Antibody changes against the ribonuclease P protein component

A helical glutamate, flanked in sequence by arginines, marks this site on the ribonuclease P protein component from Actinomycetes. Nearby lie a cluster of leucines and a second helix with its own acidic side chains. The binder is an antibody Fv. All structures and outcomes here are computed, not measured.

Target: MPGESTPPTRAGFVVSKAVGGAVVRNKVKRRLRHLMRERVALLSPGSLVVVRALPGAGDADHAQLARDLDAALERLLGGGAR

Starting design: VH: QVQLQESGPGLVKPSETLSLTCTVSGFSLKNFAIHWVRQAPGKGLEWLGVISGYGSTTYNTPFTSRLTISVDTSKNQFSLKLSSVTAADTAVYYCARVAFRYNIHWGQGTLVTVSS VL: EIVLTQSPDFQSVTPKEKVTITCRASQSDDLDFHWYQQKPDQSPKLLIKHANTLASGIPSRFSGSGSGTDFTLTINSLEAEDAATYYCQQSYGGVWTFGQGTKLEIK

Structure prediction before any mutation:
Amino acid sequence: MPGESTPPTRAGFVVSKAVGGAVVRNKVKRRLRHLMRERVALLSPGSLVVVRALPGAGDADHAQLARDLDAALERLLGGGAR
Amino acid sequence: QVQLQESGPGLVKPSETLSLTCTVSGFSLKNFAIHWVRQAPGKGLEWLGVISGYGSTTYNTPFTSRLTISVDTSKNQFSLKLSSVTAADTAVYYCARVAFRYNIHWGQGTLVTVSS
Amino acid sequence: EIVLTQSPDFQSVTPKEKVTITCRASQSDDLDFHWYQQKPDQSPKLLIKHANTLASGIPSRFSGSGSGTDFTLTINSLEAEDAATYYCQQSYGGVWTFGQGTKLEIK
Repeated sequence: MPGESTPPTRAGFVVSKAVGGAVVRNKVKRRLRHLMRERVALLSPGSLVVVRALPGAGDADHAQLARDLDAALERLLGGGAR
Repeated sequence: QVQLQESGPGLVKPSETLSLTCTVSGFSLKNFAIHWVRQAPGKGLEWLGVISGYGSTTYNTPFTSRLTISVDTSKNQFSLKLSSVTAADTAVYYCARVAFRYNIHWGQGTLVTVSS
Repeated sequence: EIVLTQSPDFQSVTPKEKVTITCRASQSDDLDFHWYQQKPDQSPKLLIKHANTLASGIPSRFSGSGSGTDFTLTINSLEAEDAATYYCQQSYGGVWTFGQGTKLEIK
């Protein structure tokens, strides 16, 4: 079954201790996971994407994280000269 | 500029299959999804399903037995088939393309009437 | 299954007044939330994305707020051209749900 053998897109998250304590880091990780859920359908099947959160991510609101994530994904995938 | 245009028969008889095409022109990236939404006269918006540029589909639960969404990415052409239609399927049918940054473009919609 | 309930269903308002439309989700998921405007015989038009981000080309009199299960669209100084039906919409993993709509008339 071709469609059933295609692995799903996966996302990993790296949130350094510079972002904050464990509670803050877990909150940031949860928010990024939710944001990526909306975007995995736009990625090629079977891809692995790792998202690294920088200091300051603990203070960003939903829209700001969404904008930053989209910009990073577009740089990764868009490459200008496709 | 991205443009979407729905096309279809306008009139479909009960129990037959409704077939629509959404043609996407302009900027074409594979990192997008096409959503199908319908709106019965005087009613609200109803989501039908989605297909990615890579062909992965998800259907709204009430439609899983009747709805097929497909793509020909070489033509940027997306198709919707809804089988066993009734008068309740009379609606304006829209396609909408979503890309990163929630960059969304809607087609103009096409009315499909189910009538004897 | 997520249900979005808008309030009010209908409102008739005087130009230049402030209008608030609410949308309540039946579940407290982390929802990606959007607002649309639709005029008769037209396609939906995106107003607000991600709960509070103004879409490109949309006048600044429109704003969005909210989190959790309660979301709000605000029009700060209503203009005659704002007469339309407004829909909230949530997205969860690419699956969409729309609110029932709020029809806004101008007196």

Binder residues carry H: (heavy chain) or L: (light chain), and unprefixed residues belong to the target. Numbering is sequential along each chain, not by an antibody scheme. The baseline is the best design so far.

At the start, that glutamate, E38, hydrogen-bonds with L:S91 and the backbone of L:Y92 and L:G93 in CDR-L3. In CDR-H3, H:F100 rests against R39, L42, L73, E74 and L77, while H:R101 lies along D70, A71 and E74.

Trial 1. Think of H:N31→Q with H:Y54→T as a predicted downgrade to binding. In the baseline, H:N31 of CDR-H1 hydrogen-bonds to the L42 backbone, and H:Y54 of CDR-H2 covers the loop of L43, S44 and P45. A longer amide may overshoot that bond, and threonine offers less surface than a ring, but the variant cannot be placed reliably enough to tell.

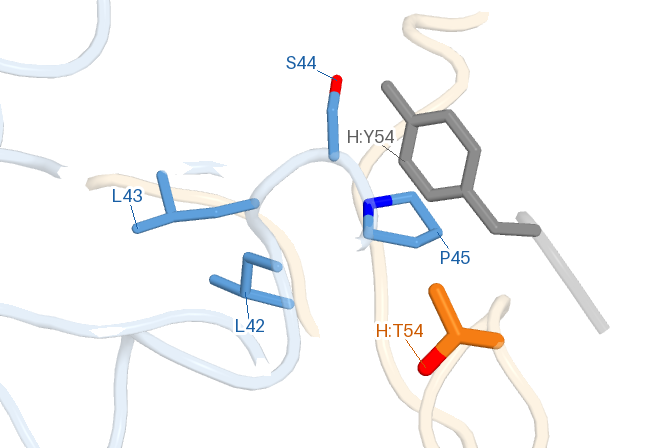
H:Y54→T beside L43, S44 and P45, with the old side chain gray, the new one orange and target residues blue. Here and below, any dashes link polar atoms that lie close in one sampled model; some don't hold up in repeat predictions, and the text doesn't count them.

Trial 2. The sequence containing H:F100→Y and L:G93→A is predicted to bind far more loosely. Tyrosine brings a hydroxyl to the leucine cluster, where burying a polar group could be costly. Alanine adds a methyl where the CDR-L3 backbone bonds to E38. Either could be responsible, and the modelled arrangement is too uncertain to show new contacts.

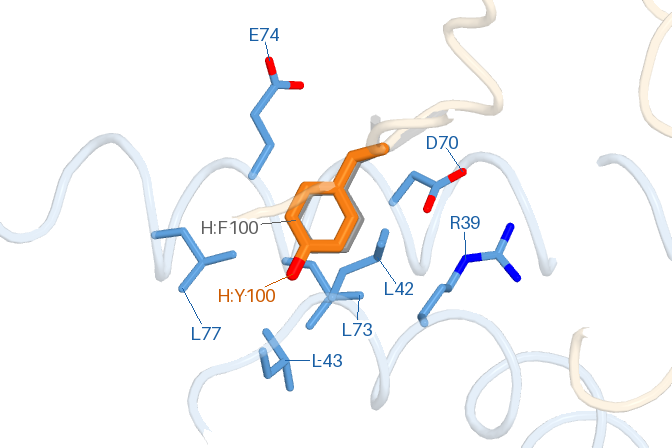
H:F100→Y among R39, L42, L73, E74 and L77.

Trial 3. The variant with H:F100→L, H:R101→S and L:N52→S probably binds about as strongly, by prediction, and the baseline stays. Leucine keeps the ring's neighbours except L77. H:S101 trades arginine's salt bridge with E74 for a hydrogen bond and still touches D70, but loses A71 and the backbone bond to D70. In CDR-L2, L:S52 remains peripheral, near A63. Neither the ring nor the positive charge seems indispensable in this combination.

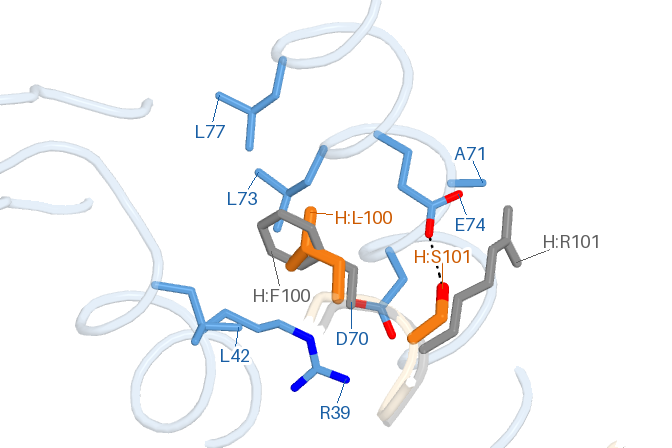
H:F100→L and H:R101→S with L42, D70, L73, E74 and L77.

Trial 4. The thing to know about H:Y54→N, H:F100→Y and H:Y102→Q is that together they greatly weaken the predicted interaction. The ring covering L43 to P45 is removed, as is a CDR-H3 ring that only grazes D70. No dependable structure emerges. Tyrosine at H:100 again accompanies a large loss, which casts suspicion on its hydroxyl without isolating it.

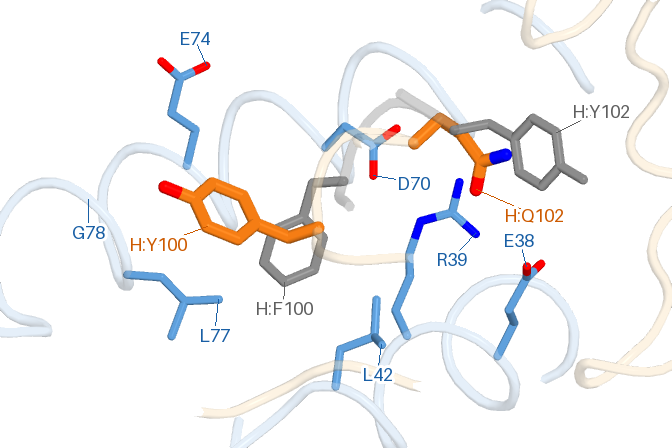
H:F100→Y and H:Y102→Q with E38, L42, D70, E74 and L77.

Trial 5. For H:A33→S with L:G94→F, the prediction is an affinity loss. The original residues, in CDR-H1 and CDR-L3, only brush L42 and E38 respectively, and the variant's placement is unresolved, so contacts explain little. Replacing glycine with a bulky ring might distort the loop that holds E38.

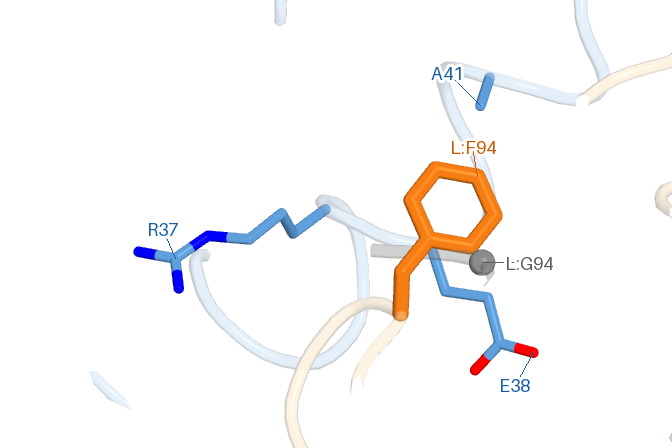
L:G94→F near R37, E38 and A41.

Trial 6. The modelled interaction made by the H:V98→L, H:A99→K and L:S91→R variant keeps roughly the strength of the baseline, which stays. L:R91 replaces serine's hydrogen bond to E38 with a salt bridge, but also sits near the positive R39, so repulsion may offset attraction. The changed CDR-H3 positions lose their faint contact with L42, and L:D30 stops resting against H34.

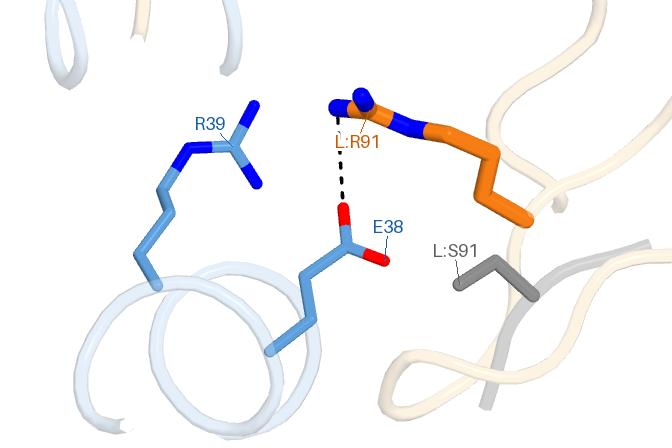
L:S91→R beside E38 and R39.

Trial 7. Think of H:F32→L, H:Y102→M and L:D30→R together as a large downgrade to predicted binding. The original heavy-chain residues only skim L42 and D70, whereas L:D30 of CDR-L1 lies against H34 and hydrogen-bonds to it. Reversing its charge near R30 and R31 plausibly causes repulsion, though there is no trustworthy structure to confirm this.

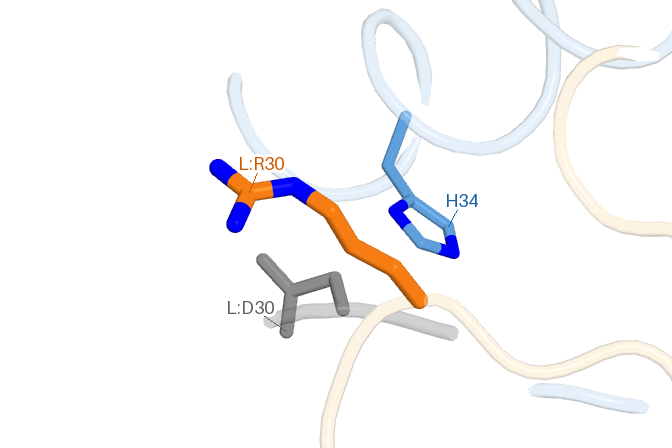
L:D30→R beside H34.

Trial 8. The sequence containing H:N31→T, H:F32→E and H:R101→N is expected to bind more loosely. It removes both the amide that bonds to the L42 backbone and the charge that pairs with E74. It also puts a carboxylate where phenylalanine lightly meets the nonpolar L42. The new contacts are uncertain, and any of these could contribute.

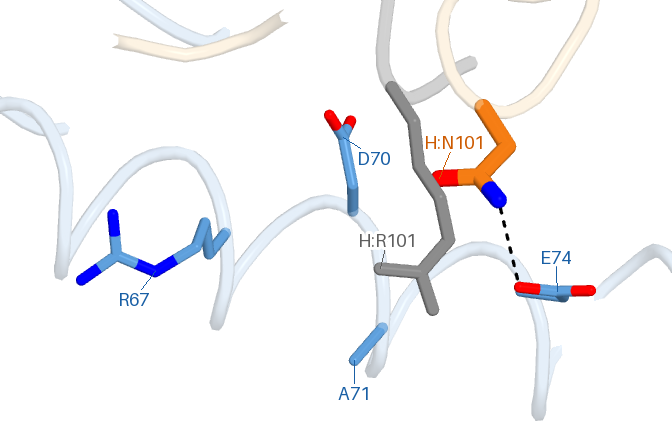
H:R101→N with R67, D70, A71 and E74.

Trial 9. The variant with H:N31→F and L:N52→D probably binds less strongly, according to the computation. A phenylalanine side chain cannot reproduce asparagine's hydrogen bond to L42. Aspartate adds negative charge at a position bordering D61 and A63, and D61 might repel it. Both readings are tentative because the binder's placement is unreliable.

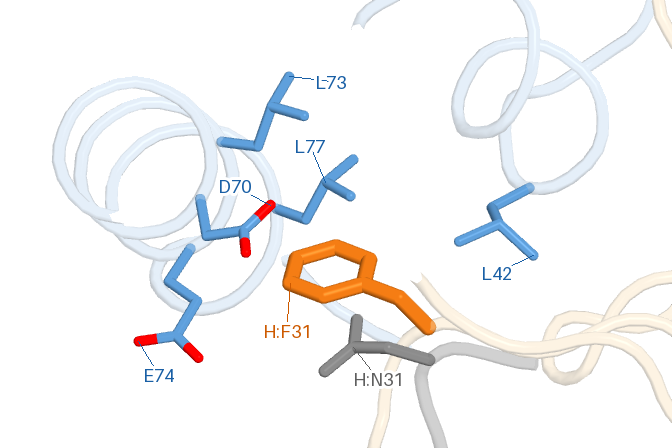
H:N31→F with L42, L73, E74 and L77, the old binder laid onto the new pose.

Trial 10. The thing to know about H:N31→A with H:F32→W is that the pair weakens the predicted interaction. Alanine has no side-chain group to bond with L42, and tryptophan enlarges a marginal neighbour of that leucine. The geometry is again unsettled. Glutamine, threonine, phenylalanine and alanine at H:31 all accompany losses, suggesting that asparagine's reach and polarity suit the spot, though none is tested alone.

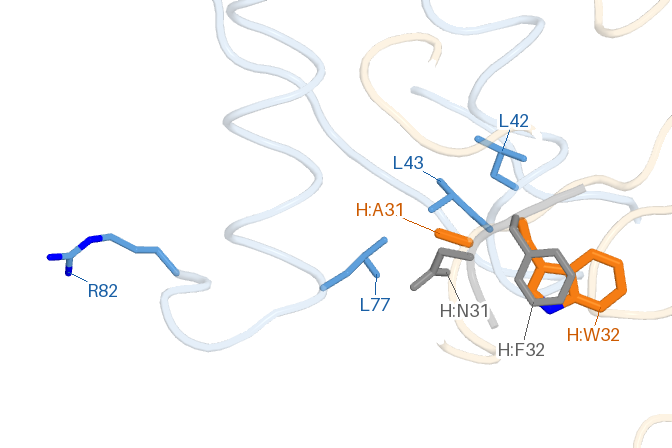
H:N31→A and H:F32→W with L42, L43, L77 and R82.

Trial 11. For H:F32→W with L:D30→N, predicted affinity falls. Asparagine could in principle keep aspartate's hydrogen bond to H34, so the missing charge near R30 and R31 may matter. However, tryptophan at H:32 also appears in the previous loss, and no firm structure separates these explanations.

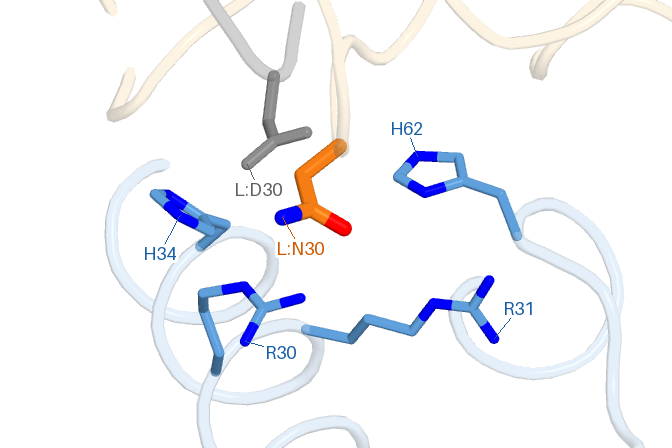
L:D30→N with R30, R31, H34 and H62.

Trial 12. The modelled interaction made by the H:R101→H and H:Y102→F variant gains strength over the baseline, and both changes are carried forward. Histidine stays against D70 and keeps the backbone bond to it, loses A71, and meets E74 through a hydrogen bond instead of a salt bridge. H:F102 gives up tyrosine's glancing contact with D70, while L:D30 gains a backbone bond to H34. A compact polar ring may fit this helix with less flexibility to lose, but the contacts do not show which change helps.

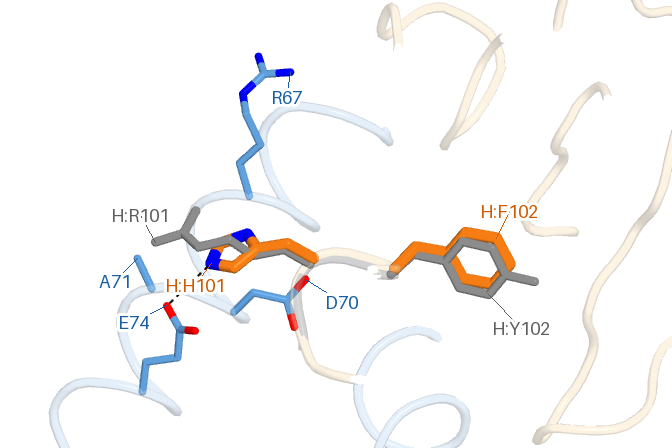
H:R101→H and H:Y102→F with R67, D70, A71 and E74.

Trial 13. Think of L:D32→P with L:T53→E as neutral for predicted binding, so neither is kept. Proline in CDR-L1 removes a negative charge near E38 and leans on H34 and E38, but forfeits aspartate's hydrogen bond and packing with H62. In CDR-L2, glutamate turns a hydrogen bond with R67 into a salt bridge. L:D30 shifts from H34 toward a salt bridge with R31, L:D29 gains a backbone bond to H34, and L:Y92 loses its bond to E38. These gains and losses may cancel.

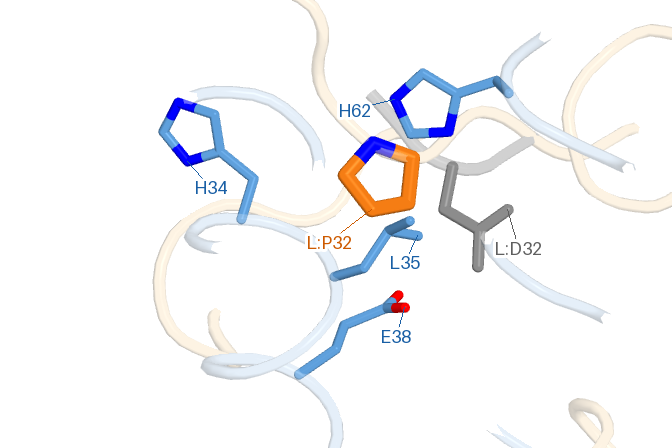
L:D32→P with H34, L35, E38 and H62.

Trial 14. The sequence containing H:F100→L, L:D32→S and L:Y92→D is predicted to bind far more tightly and becomes the baseline. Leucine retains L42, L73 and E74 while releasing D70 and L77. Serine removes the like charge beside E38, at the cost of the H62 hydrogen bond. L:D92 loses tyrosine's contact with H34 and its backbone bond to E38. Elsewhere, H:L29 reaches G80 and L:D30 loses its backbone bond to H34. Relief of repulsion is a plausible contributor, but proline also removes that charge in trial 13 without a net gain, so the credit belongs to the combination.

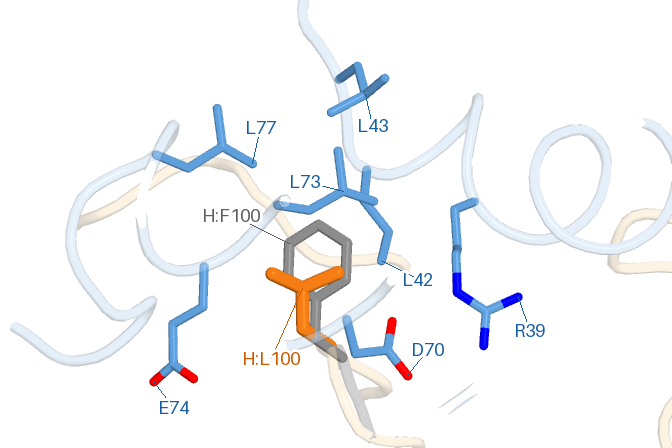
H:F100→L among L42, D70, L73, E74 and L77.

Trial 15. The variant with L:T53→L and L:S91→Y probably binds about as strongly, as modelled, and is not retained. Leucine exchanges threonine's hydrogen bond to R67 for packing against A63 and R67. Tyrosine lies against E38 and bonds to its backbone. E38 gains hydrogen bonds with L:S32 but loses its bond with L:G93, so it appears to swap partners without net benefit.

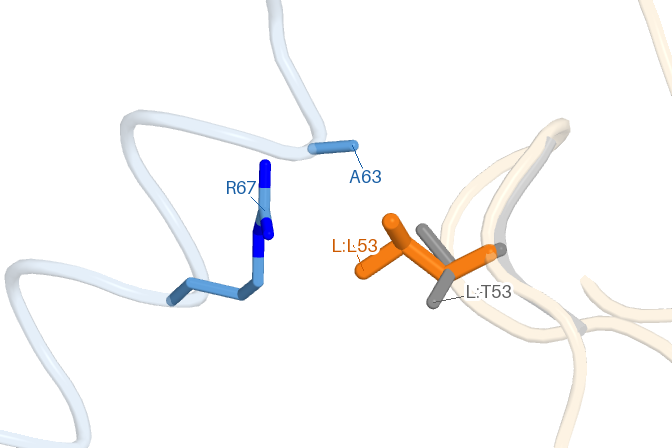
L:T53→L beside A63 and R67.

Trial 16. The thing to know about H:H101→F, H:F102→Y and L:D29→L is that together they sharply weaken the predicted interaction. Phenylalanine keeps the backbone bond to D70 and covers D70, A71 and E74, but cannot make histidine's hydrogen bond to E74. H:Y102 only grazes E38, and L:29 has no lasting contact before or after. CDR-L2 loses its bonds to D61 and R67 and its contact with H62, while CDR-L1 picks up H62 and a bond to E38. Covering a carboxylate without a polar partner may be costly, as may the light-chain shift.

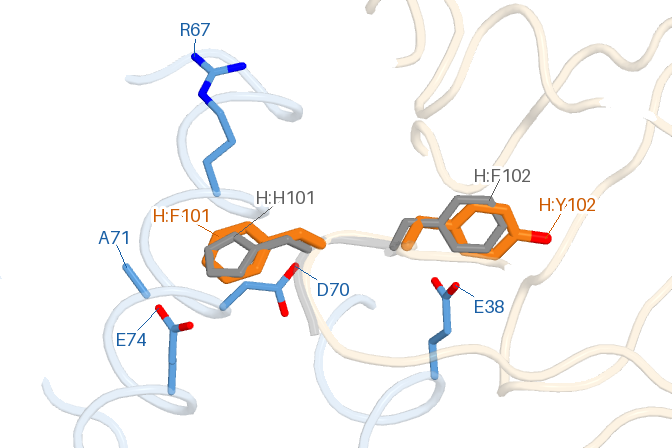
H:H101→F and H:F102→Y with E38, D70, A71 and E74.

The best design is that of trial 14, carrying H:F100→L, H:R101→H, H:Y102→F, L:D32→S and L:Y92→D. Its predicted binding is far better than the starting design's, and its interface is modelled with moderate confidence.

Final design: VH: QVQLQESGPGLVKPSETLSLTCTVSGFSLKNFAIHWVRQAPGKGLEWLGVISGYGSTTYNTPFTSRLTISVDTSKNQFSLKLSSVTAADTAVYYCARVALHFNIHWGQGTLVTVSS VL: EIVLTQSPDFQSVTPKEKVTITCRASQSDDLSFHWYQQKPDQSPKLLIKHANTLASGIPSRFSGSGSGTDFTLTINSLEAEDAATYYCQQSDGGVWTFGQGTKLEIK

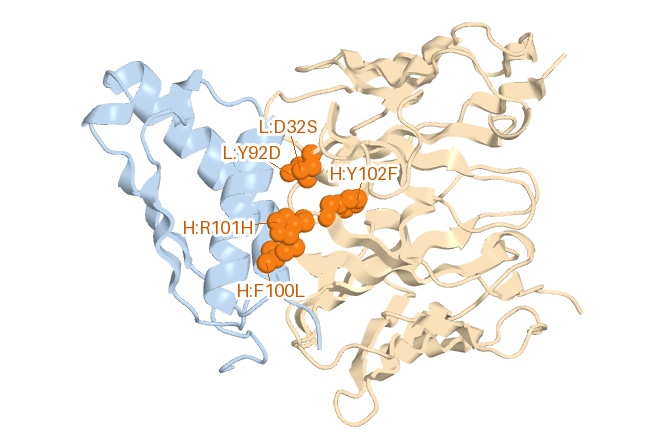
The whole final complex, with the target pale blue, the binder pale orange and side chains that differ from the start as orange spheres.

Every trial combines changes, so preferences at single positions are inferences. In the heavy chain, the predictions favor a nonpolar side chain at H:100 against L42 and L73, where leucine suffices. At H:101 they favor a hydrogen-bond donor for E74, histidine in the best design, with the backbone bonded to D70. They also favor keeping H:N31 for the L42 backbone and H:Y54 over L43 to P45.

In the light chain, the predictions favor an acidic L:D30, which ends up forming salt bridges with R30 and R31, and a small neutral residue at L:32. E38 is held by hydrogen bonds from L:S91 and the L:G93 backbone. CDR-L2 adds L:H50 against H62, A63 and A66, and polar contacts from L:N52 to D61 and from L:T53 to R67. Both L:53 and L:91 tolerate other side chains, but variants adding salt bridges there bring no net predicted gain.

The predictions lean against tyrosine at H:100, phenylalanine at H:101 and arginine at L:30, all of which accompany large losses. More tentatively, they disfavor replacing H:F32 or adding bulk at L:G93 and L:G94.